Variants of a minibinder against ribosomal protein bL17

The target is the bacterial large ribosomal subunit protein bL17.

Target sequence: MRHSRRVPLLGRPADQRKAMLRSLTTQLLQHGQITTTKARARAVRSEAERMITLAKEGTLPARRQALGYLYDKKLVHALFADVPTRYATRNSGYTRIRRTLPRRGDNSEMAVIELVD

Starting binder sequence: SNRRRRLIGVLDEFIKTLEEALPTIESEEYRRMARRFIEIVRELRREGRDPKKGENVLKVAKKMLRNYVGDPEEFARRIDEIIEKLKRLQQ

A model of the two together, with the target as the first chain:
Amino acid sequence: MRHSRRVPLLGRPADQRKAMLRSLTTQLLQHGQITTTKARARAVRSEAERMITLAKEGTLPARRQALGYLYDKKLVHALFADVPTRYATRNSGYTRIRRTLPRRGDNSEMAVIELVD
Amino acid sequence: SNRRRRLIGVLDEFIKTLEEALPTIESEEYRRMARRFIEIVRELRREGRDPKKGENVLKVAKKMLRNYVGDPEEFARRIDEIIEKLKRLQQ
């Protein structure tokens, strides 16, 4: 009978990835751009655009969803005040991703993701 | 062109609708938002070439302002009529 000392599950990589995406999305919306890996930039794009869509809805349930996702409450209220007019002409495409030089230490493919305006 | 002229006319209907609603909005925050929407549509009017952008703006303006104007149902009805005109210009 083998007693497994521990199985390295994919760890709690789903929990870690979720927390990292929320943090990166919060940072993107706070600062207007971030630099991260290409894979993370794509994931952050999906979440940031979802937050912008919620702010364009402007309802209390939409605000509650944004408050439950983003780590900065003041940011959420500022987004809901600004986004409806800032992105009124667009239905999509609120972010842009561009590649940048690989990170020296681990040679990761890096990208800048930024809010369009 | 005839399409450009029709688009400008439809955007002018929206601007008029917002200008008529503006004095009925008691919240200063939402009055500022309504003024911002008017300026956005004036810019689209100057461009004269993207009824889809117009449709997008009107949908957002309706959602954000409806509950702050003096007659929400009439406002929403007028905006929906203008949206339908913009949709026809996209066909």

All structures and effects on binding described here are computational predictions, not measurements.

Round 1. The mutation N56L replaced an asparagine in binder helix 3 that lay against target loop residue T89 and hydrogen-bonded to its backbone. The change was predicted to be neutral, and the starting design was kept. Leucine still touched T89, but its side chain cannot form hydrogen bonds. In this sequence background, nonpolar contact may have made up for the missing bond.

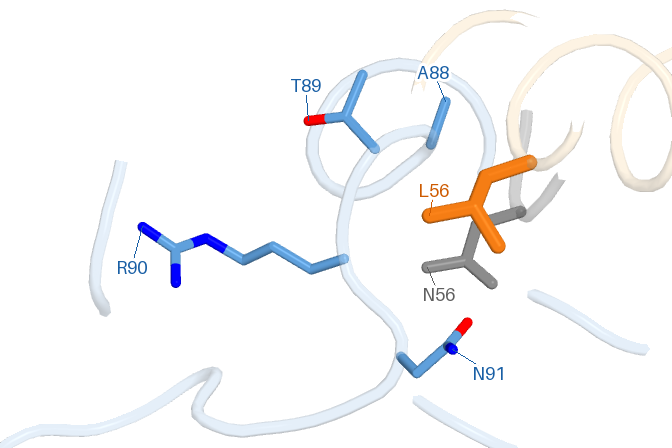
N56L beside target A88, T89, R90 and N91, with the old side chain in gray, the new one in orange and target residues in blue. In every panel, a dashed line is a polar contact in that particular model; the description keeps to bonds found in a majority of the models.

Round 2. V57T altered the next residue of helix 3, a valine that contacted target A88 and T89 and shared a backbone-to-backbone hydrogen bond with A88. The variant scored far above the start and became the best design so far. Threonine kept both the bond and the contact with A88 but no longer touched T89. It is nearly the shape of valine, so its hydroxyl may simply suit the polar edge of this loop better, although no new contact explained the gain.

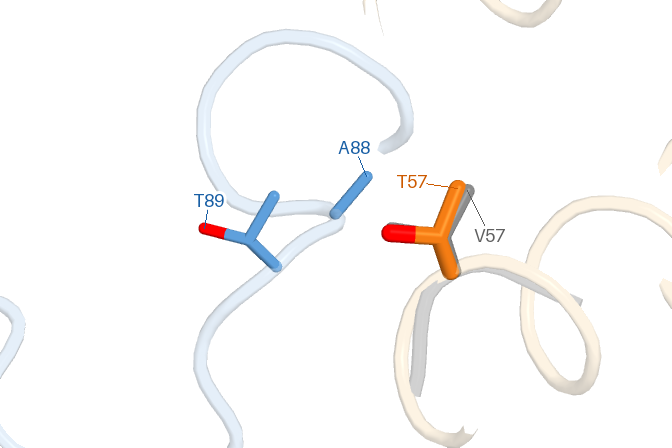
V57T with target A88 and T89.

Round 3. In binder helix 2, L44H exchanged a leucine that rested against target T89 in the best design so far. It underperformed that design by a wide margin in silico and was dropped. The binder could no longer be placed reliably on the target. A flat, polar histidine ring is probably a poor substitute for a branched hydrocarbon beside T89.

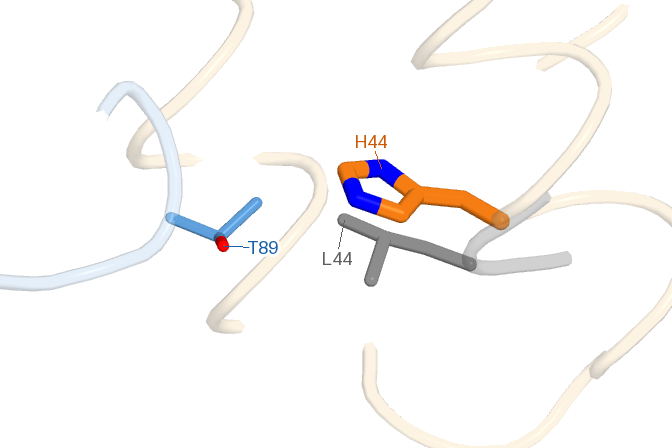
L44H with target T89.

Round 4. E29L changed a helix 2 glutamate that had no consistent contact with the target. The mutation was predicted to be strongly deleterious, so E29 stayed. No dependable binding arrangement emerged, and interface contacts do not explain why. The glutamate may help the binder indirectly, for instance by favoring its fold or keeping its surface polar.

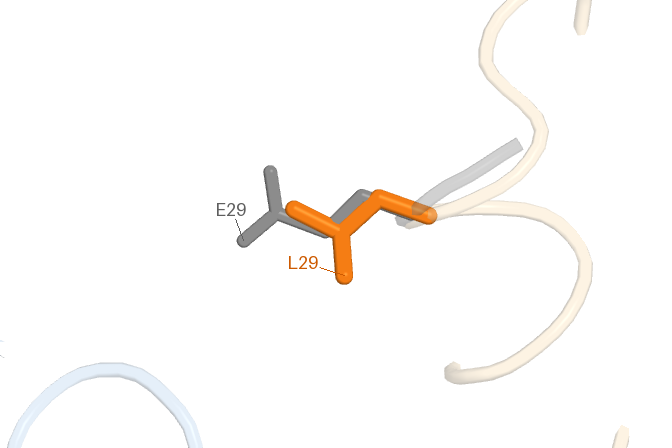
E29L overlaid on the earlier design's pose, with no target residue near enough to draw.

Round 5. V60W put tryptophan in place of a helix 3 valine that sat against P84, in a helix of the target. This variant scored far below the best design so far and was set aside. Its position on the target was uncertain. Valine offers a compact nonpolar surface to the proline ring, and the much larger indole probably could not fit in the same space.

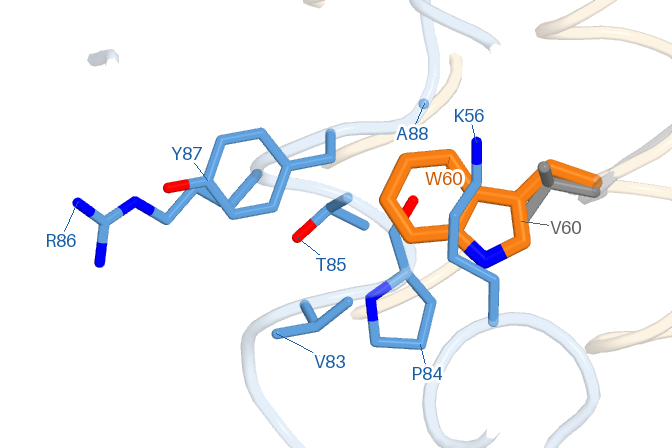
V60W overlaid on the earlier design's pose, with target K56 and the stretch from V83 to A88.

Round 6. L44S returned to the helix 2 leucine that touched target T89. The predicted effect was strongly deleterious, and leucine was retained. No trustworthy model of the complex was obtained. Serine is small and polar, so it probably removed nonpolar surface that helps seat T89 or hold the binder's own helices together.

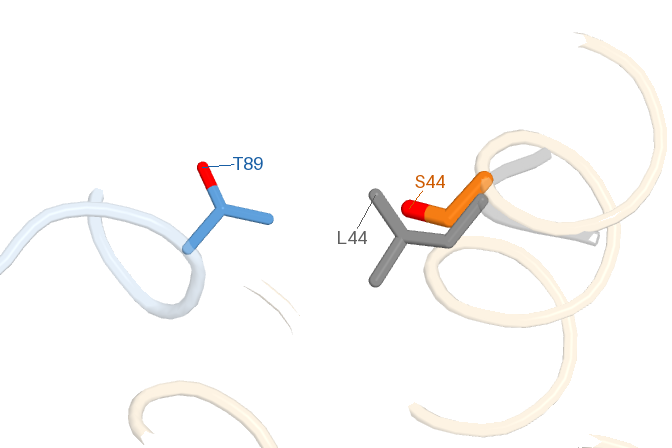
L44S overlaid on the earlier design's pose, next to target T89.

Round 7. K63R swapped the helix 3 lysine that formed a salt bridge with target E57. The variant scored about level with the best design so far and was not carried forward. Arginine lay against E57 without the salt bridge and hydrogen-bonded to the backbone of target K56, while binder T57 lost its close packing with target A88. These gains and losses may have roughly cancelled, leaving either long, positive side chain acceptable here.

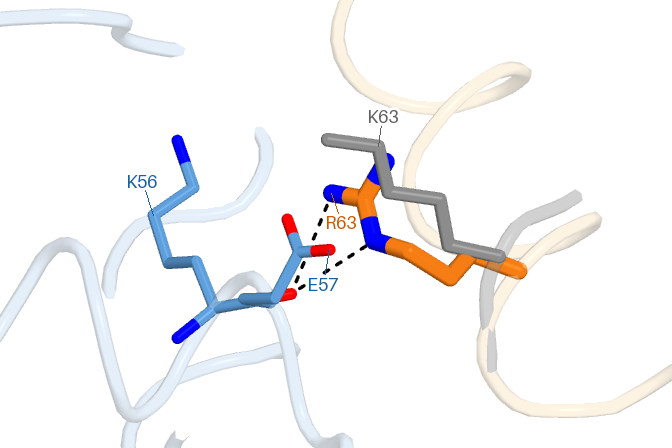
K63R with target K56 and E57.

Round 8. T57W replaced the helix 3 threonine that touched target A88 and was hydrogen-bonded to it, backbone to backbone. In silico it greatly underperformed the best design so far, and T57 remained. The prediction gave no clear placement for the binder. A bond between backbones requires the chains to come close, which likely leaves room for valine or threonine but not for tryptophan.

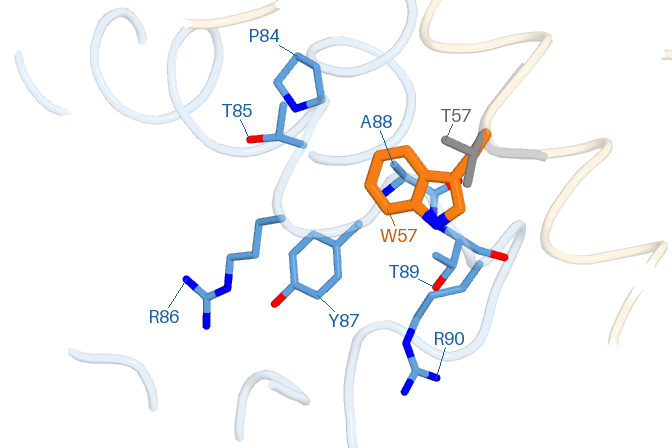
T57W overlaid on the earlier design's pose, with target residues P84 through R90.

Round 9. N56E introduced glutamate in helix 3, where asparagine contacted target T89 and hydrogen-bonded to its backbone. It scored far below the best design so far and was discarded. The bound arrangement was too uncertain to assign contacts. Glutamate is longer, is negatively charged and cannot donate a hydrogen bond, so it probably could not reproduce the fit of the amide against the loop.

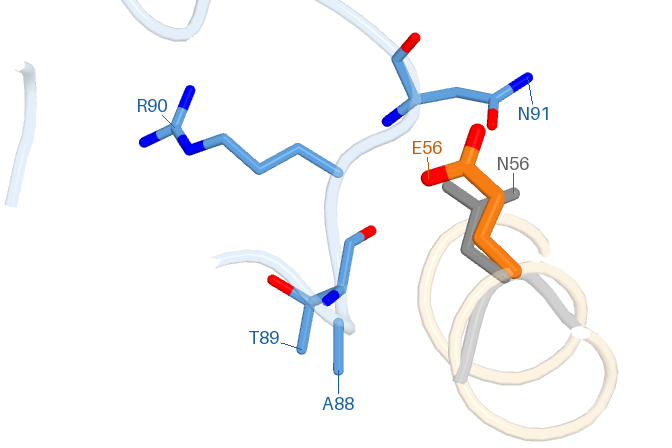
N56E overlaid on the earlier design's pose, with target residues A88 through N91.

Round 10. K53Y changed a helix 3 lysine that leaned against target T89. This mutation was predicted to be highly deleterious, and the lysine was kept. The variant had no well-defined position on the target. A flexible lysine can lay its hydrocarbon stem along a neighbor while its charge stays in water, something a rigid aromatic ring may have been unable to imitate.

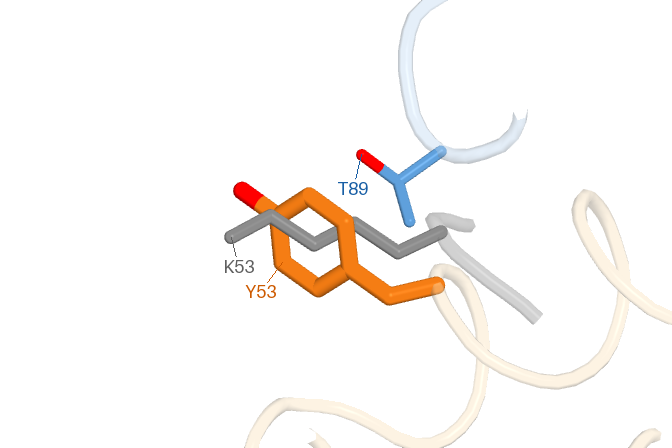
K53Y with target T89.

Round 11. N56T placed threonine at the helix 3 position where asparagine touched target T89 and bonded to its backbone. The variant underperformed heavily in silico and was not adopted. Threonine kept the contact but not the hydrogen bond. Binder M33 gained contact with target P84, but binder T57 lost its packing against target A88, and the salt bridge from binder K63 to target E57 disappeared. This spread of changes suggests that asparagine helps set the position of the whole helix.

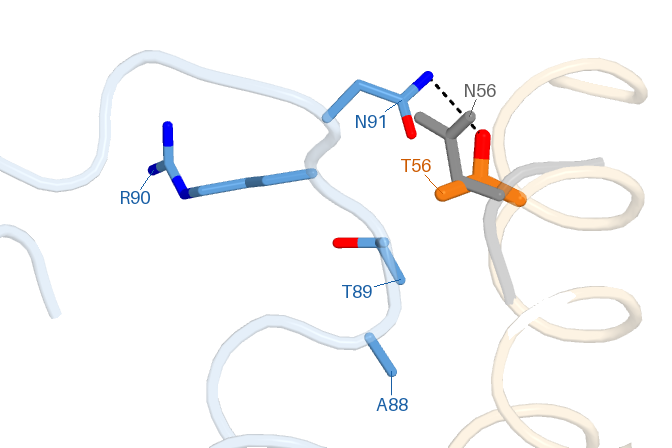
N56T with target A88, T89, R90 and N91.

Round 12. M33L altered a helix 2 methionine that only grazed target A81 and T85. It scored below the best design so far, so methionine stayed. Leucine brushed T85 alone, and binder M64 lost contact with target G58. The longer, unbranched methionine may adapt better to this edge of the interface, though such faint contacts give only a weak explanation.

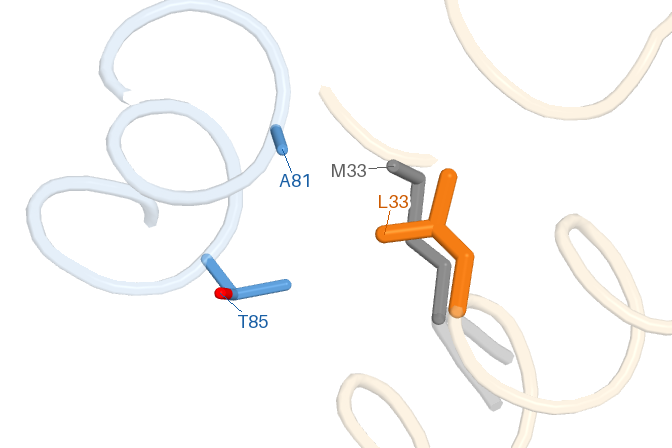
M33L with target A81 and T85.

Round 13. N56S shortened the helix 3 asparagine that met target T89 and hydrogen-bonded to its backbone. The change was predicted to be strongly deleterious and was left behind. Serine bonded to the backbone of target A88 instead and no longer touched T89. Binder R36 gained a hydrogen bond to the backbone of target A81, while binder K63 lost its salt bridge to target E57. The new bonds apparently could not replace the particular link that asparagine made to the loop.

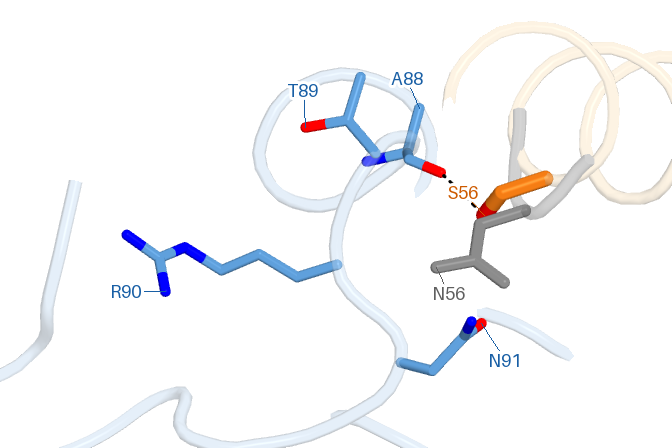
N56S beside target residues A88 through N91.

Round 14. N56L was tried again, now with T57 beside it in helix 3, replacing the asparagine that contacted target T89 and bonded to its backbone. It scored far below the best design so far, and N56 was retained. Leucine touched target T89 and R90 without the hydrogen bond. Binder T57 no longer nestled against target A88, and binder K63 lost its salt bridge to target E57. Since the same mutation was neutral beside V57, the advantage of T57 seems to depend on N56. A substitution tolerated in one background can be costly in another.

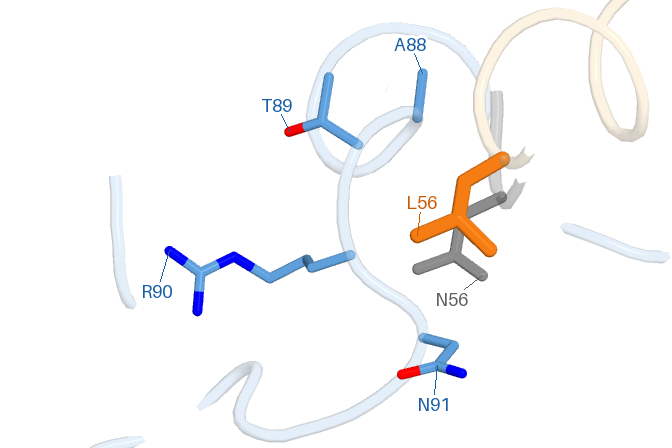
N56L with target A88, T89, R90 and N91.

Round 15. L44Y put tyrosine in place of the helix 2 leucine adjoining target T89. The variant severely underperformed the best design so far in silico and was dropped. No reliable binding geometry was found. Histidine, serine and tyrosine differ widely in size, yet each adds a polar group and loses the shape of leucine. The position therefore appears to favor a medium-sized aliphatic side chain.

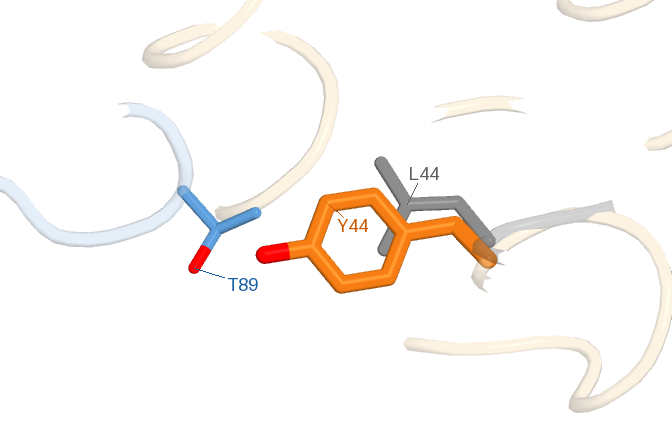
L44Y overlaid on the earlier design's pose, next to target T89.

Round 16. R36K exchanged a helix 2 arginine that lay against T85 in the target helix. The mutation was predicted to be beneficial, and it joined V57T in the best design so far. Lysine kept both the T85 contact and the positive charge. Its slimmer tip may be easier to accommodate than a broad guanidinium group, but the unchanged contacts do not establish a reason.

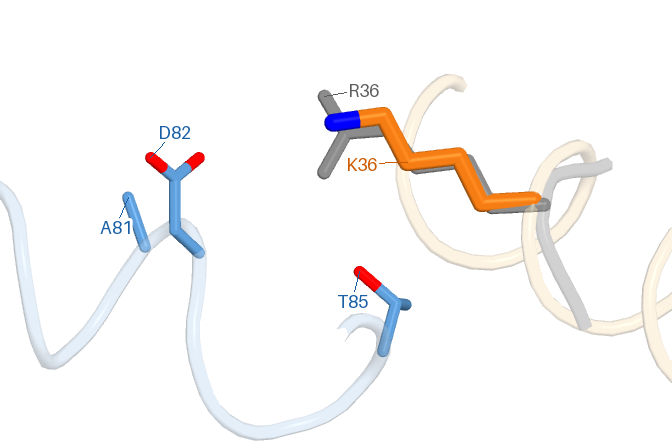
R36K with target A81, D82 and T85.

Round 17. M64Q replaced a helix 3 methionine that touched target G58 and P84. The variant outperformed the best design so far in silico and was kept. Glutamine gave up G58, stayed against P84 and formed hydrogen bonds to the backbone of target A55 and K56. Elsewhere, binder N56 traded a hydrogen bond to target N91 for a packing contact with it. Glutamine has about the reach of methionine, and its amide probably helped by pairing with backbone groups that methionine could not satisfy.

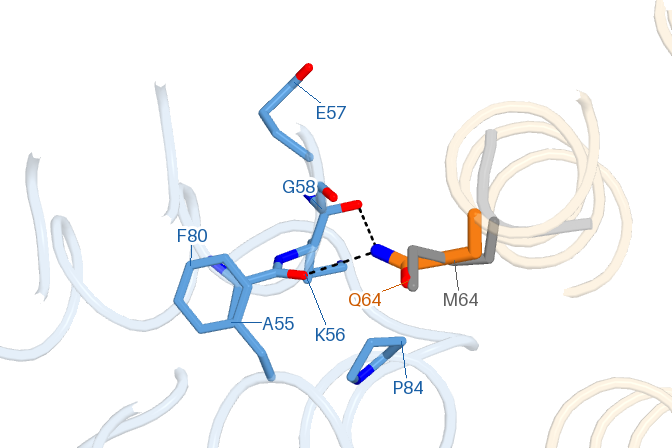
M64Q with target A55, K56, E57, G58, F80 and P84.

The best design overall was R36K+V57T+M64Q. It scored far above the start, and its interface was predicted with confidence.

Final binder sequence: SNRRRRLIGVLDEFIKTLEEALPTIESEEYRRMARKFIEIVRELRREGRDPKKGENTLKVAKKQLRNYVGDPEEFARRIDEIIEKLKRLQQ

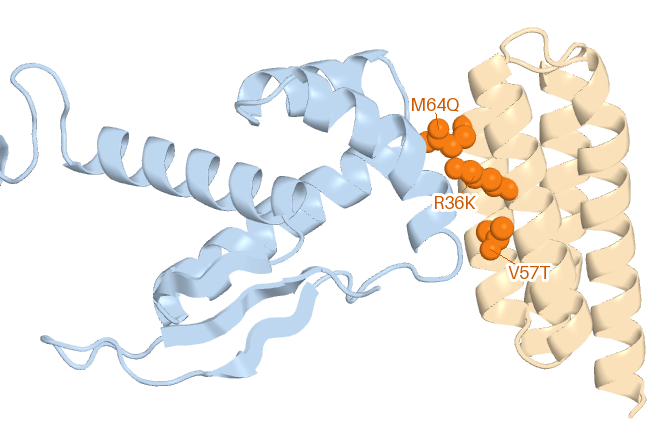
The whole final complex, with the target in pale blue, the binder in pale orange and the side chains that differ from the start as orange spheres.

The predictions favor a binder whose helices 2 and 3 cover target P84 and T85 with a largely nonpolar surface. Binder M33, F37, I40 and V60 supplied it, although F37 and I40 were never varied. Methionine was preferred to leucine at binder position 33, compact valine to tryptophan at 60, and lysine to arginine at 36.

Along the target loop from A88 to N91, the favored binder residues are asparagine at 56, bonded to the T89 backbone, and threonine at 57, whose own backbone pairs with that of A88. An aliphatic leucine at 44 and a flexible lysine at 53 complete the contact with T89. Near target A55 to E57, the predictions favor glutamine at binder position 64 for its hydrogen bonds to the backbone, and accept lysine or arginine at 63.

The changes to avoid, by these predictions, are bulky aromatic rings at binder positions 53, 57 and 60, polar or aromatic replacements for L44, and loss of N56 once T57 is present. Leucine in place of E29 is also disfavored, even though that glutamate made no lasting contact with the target.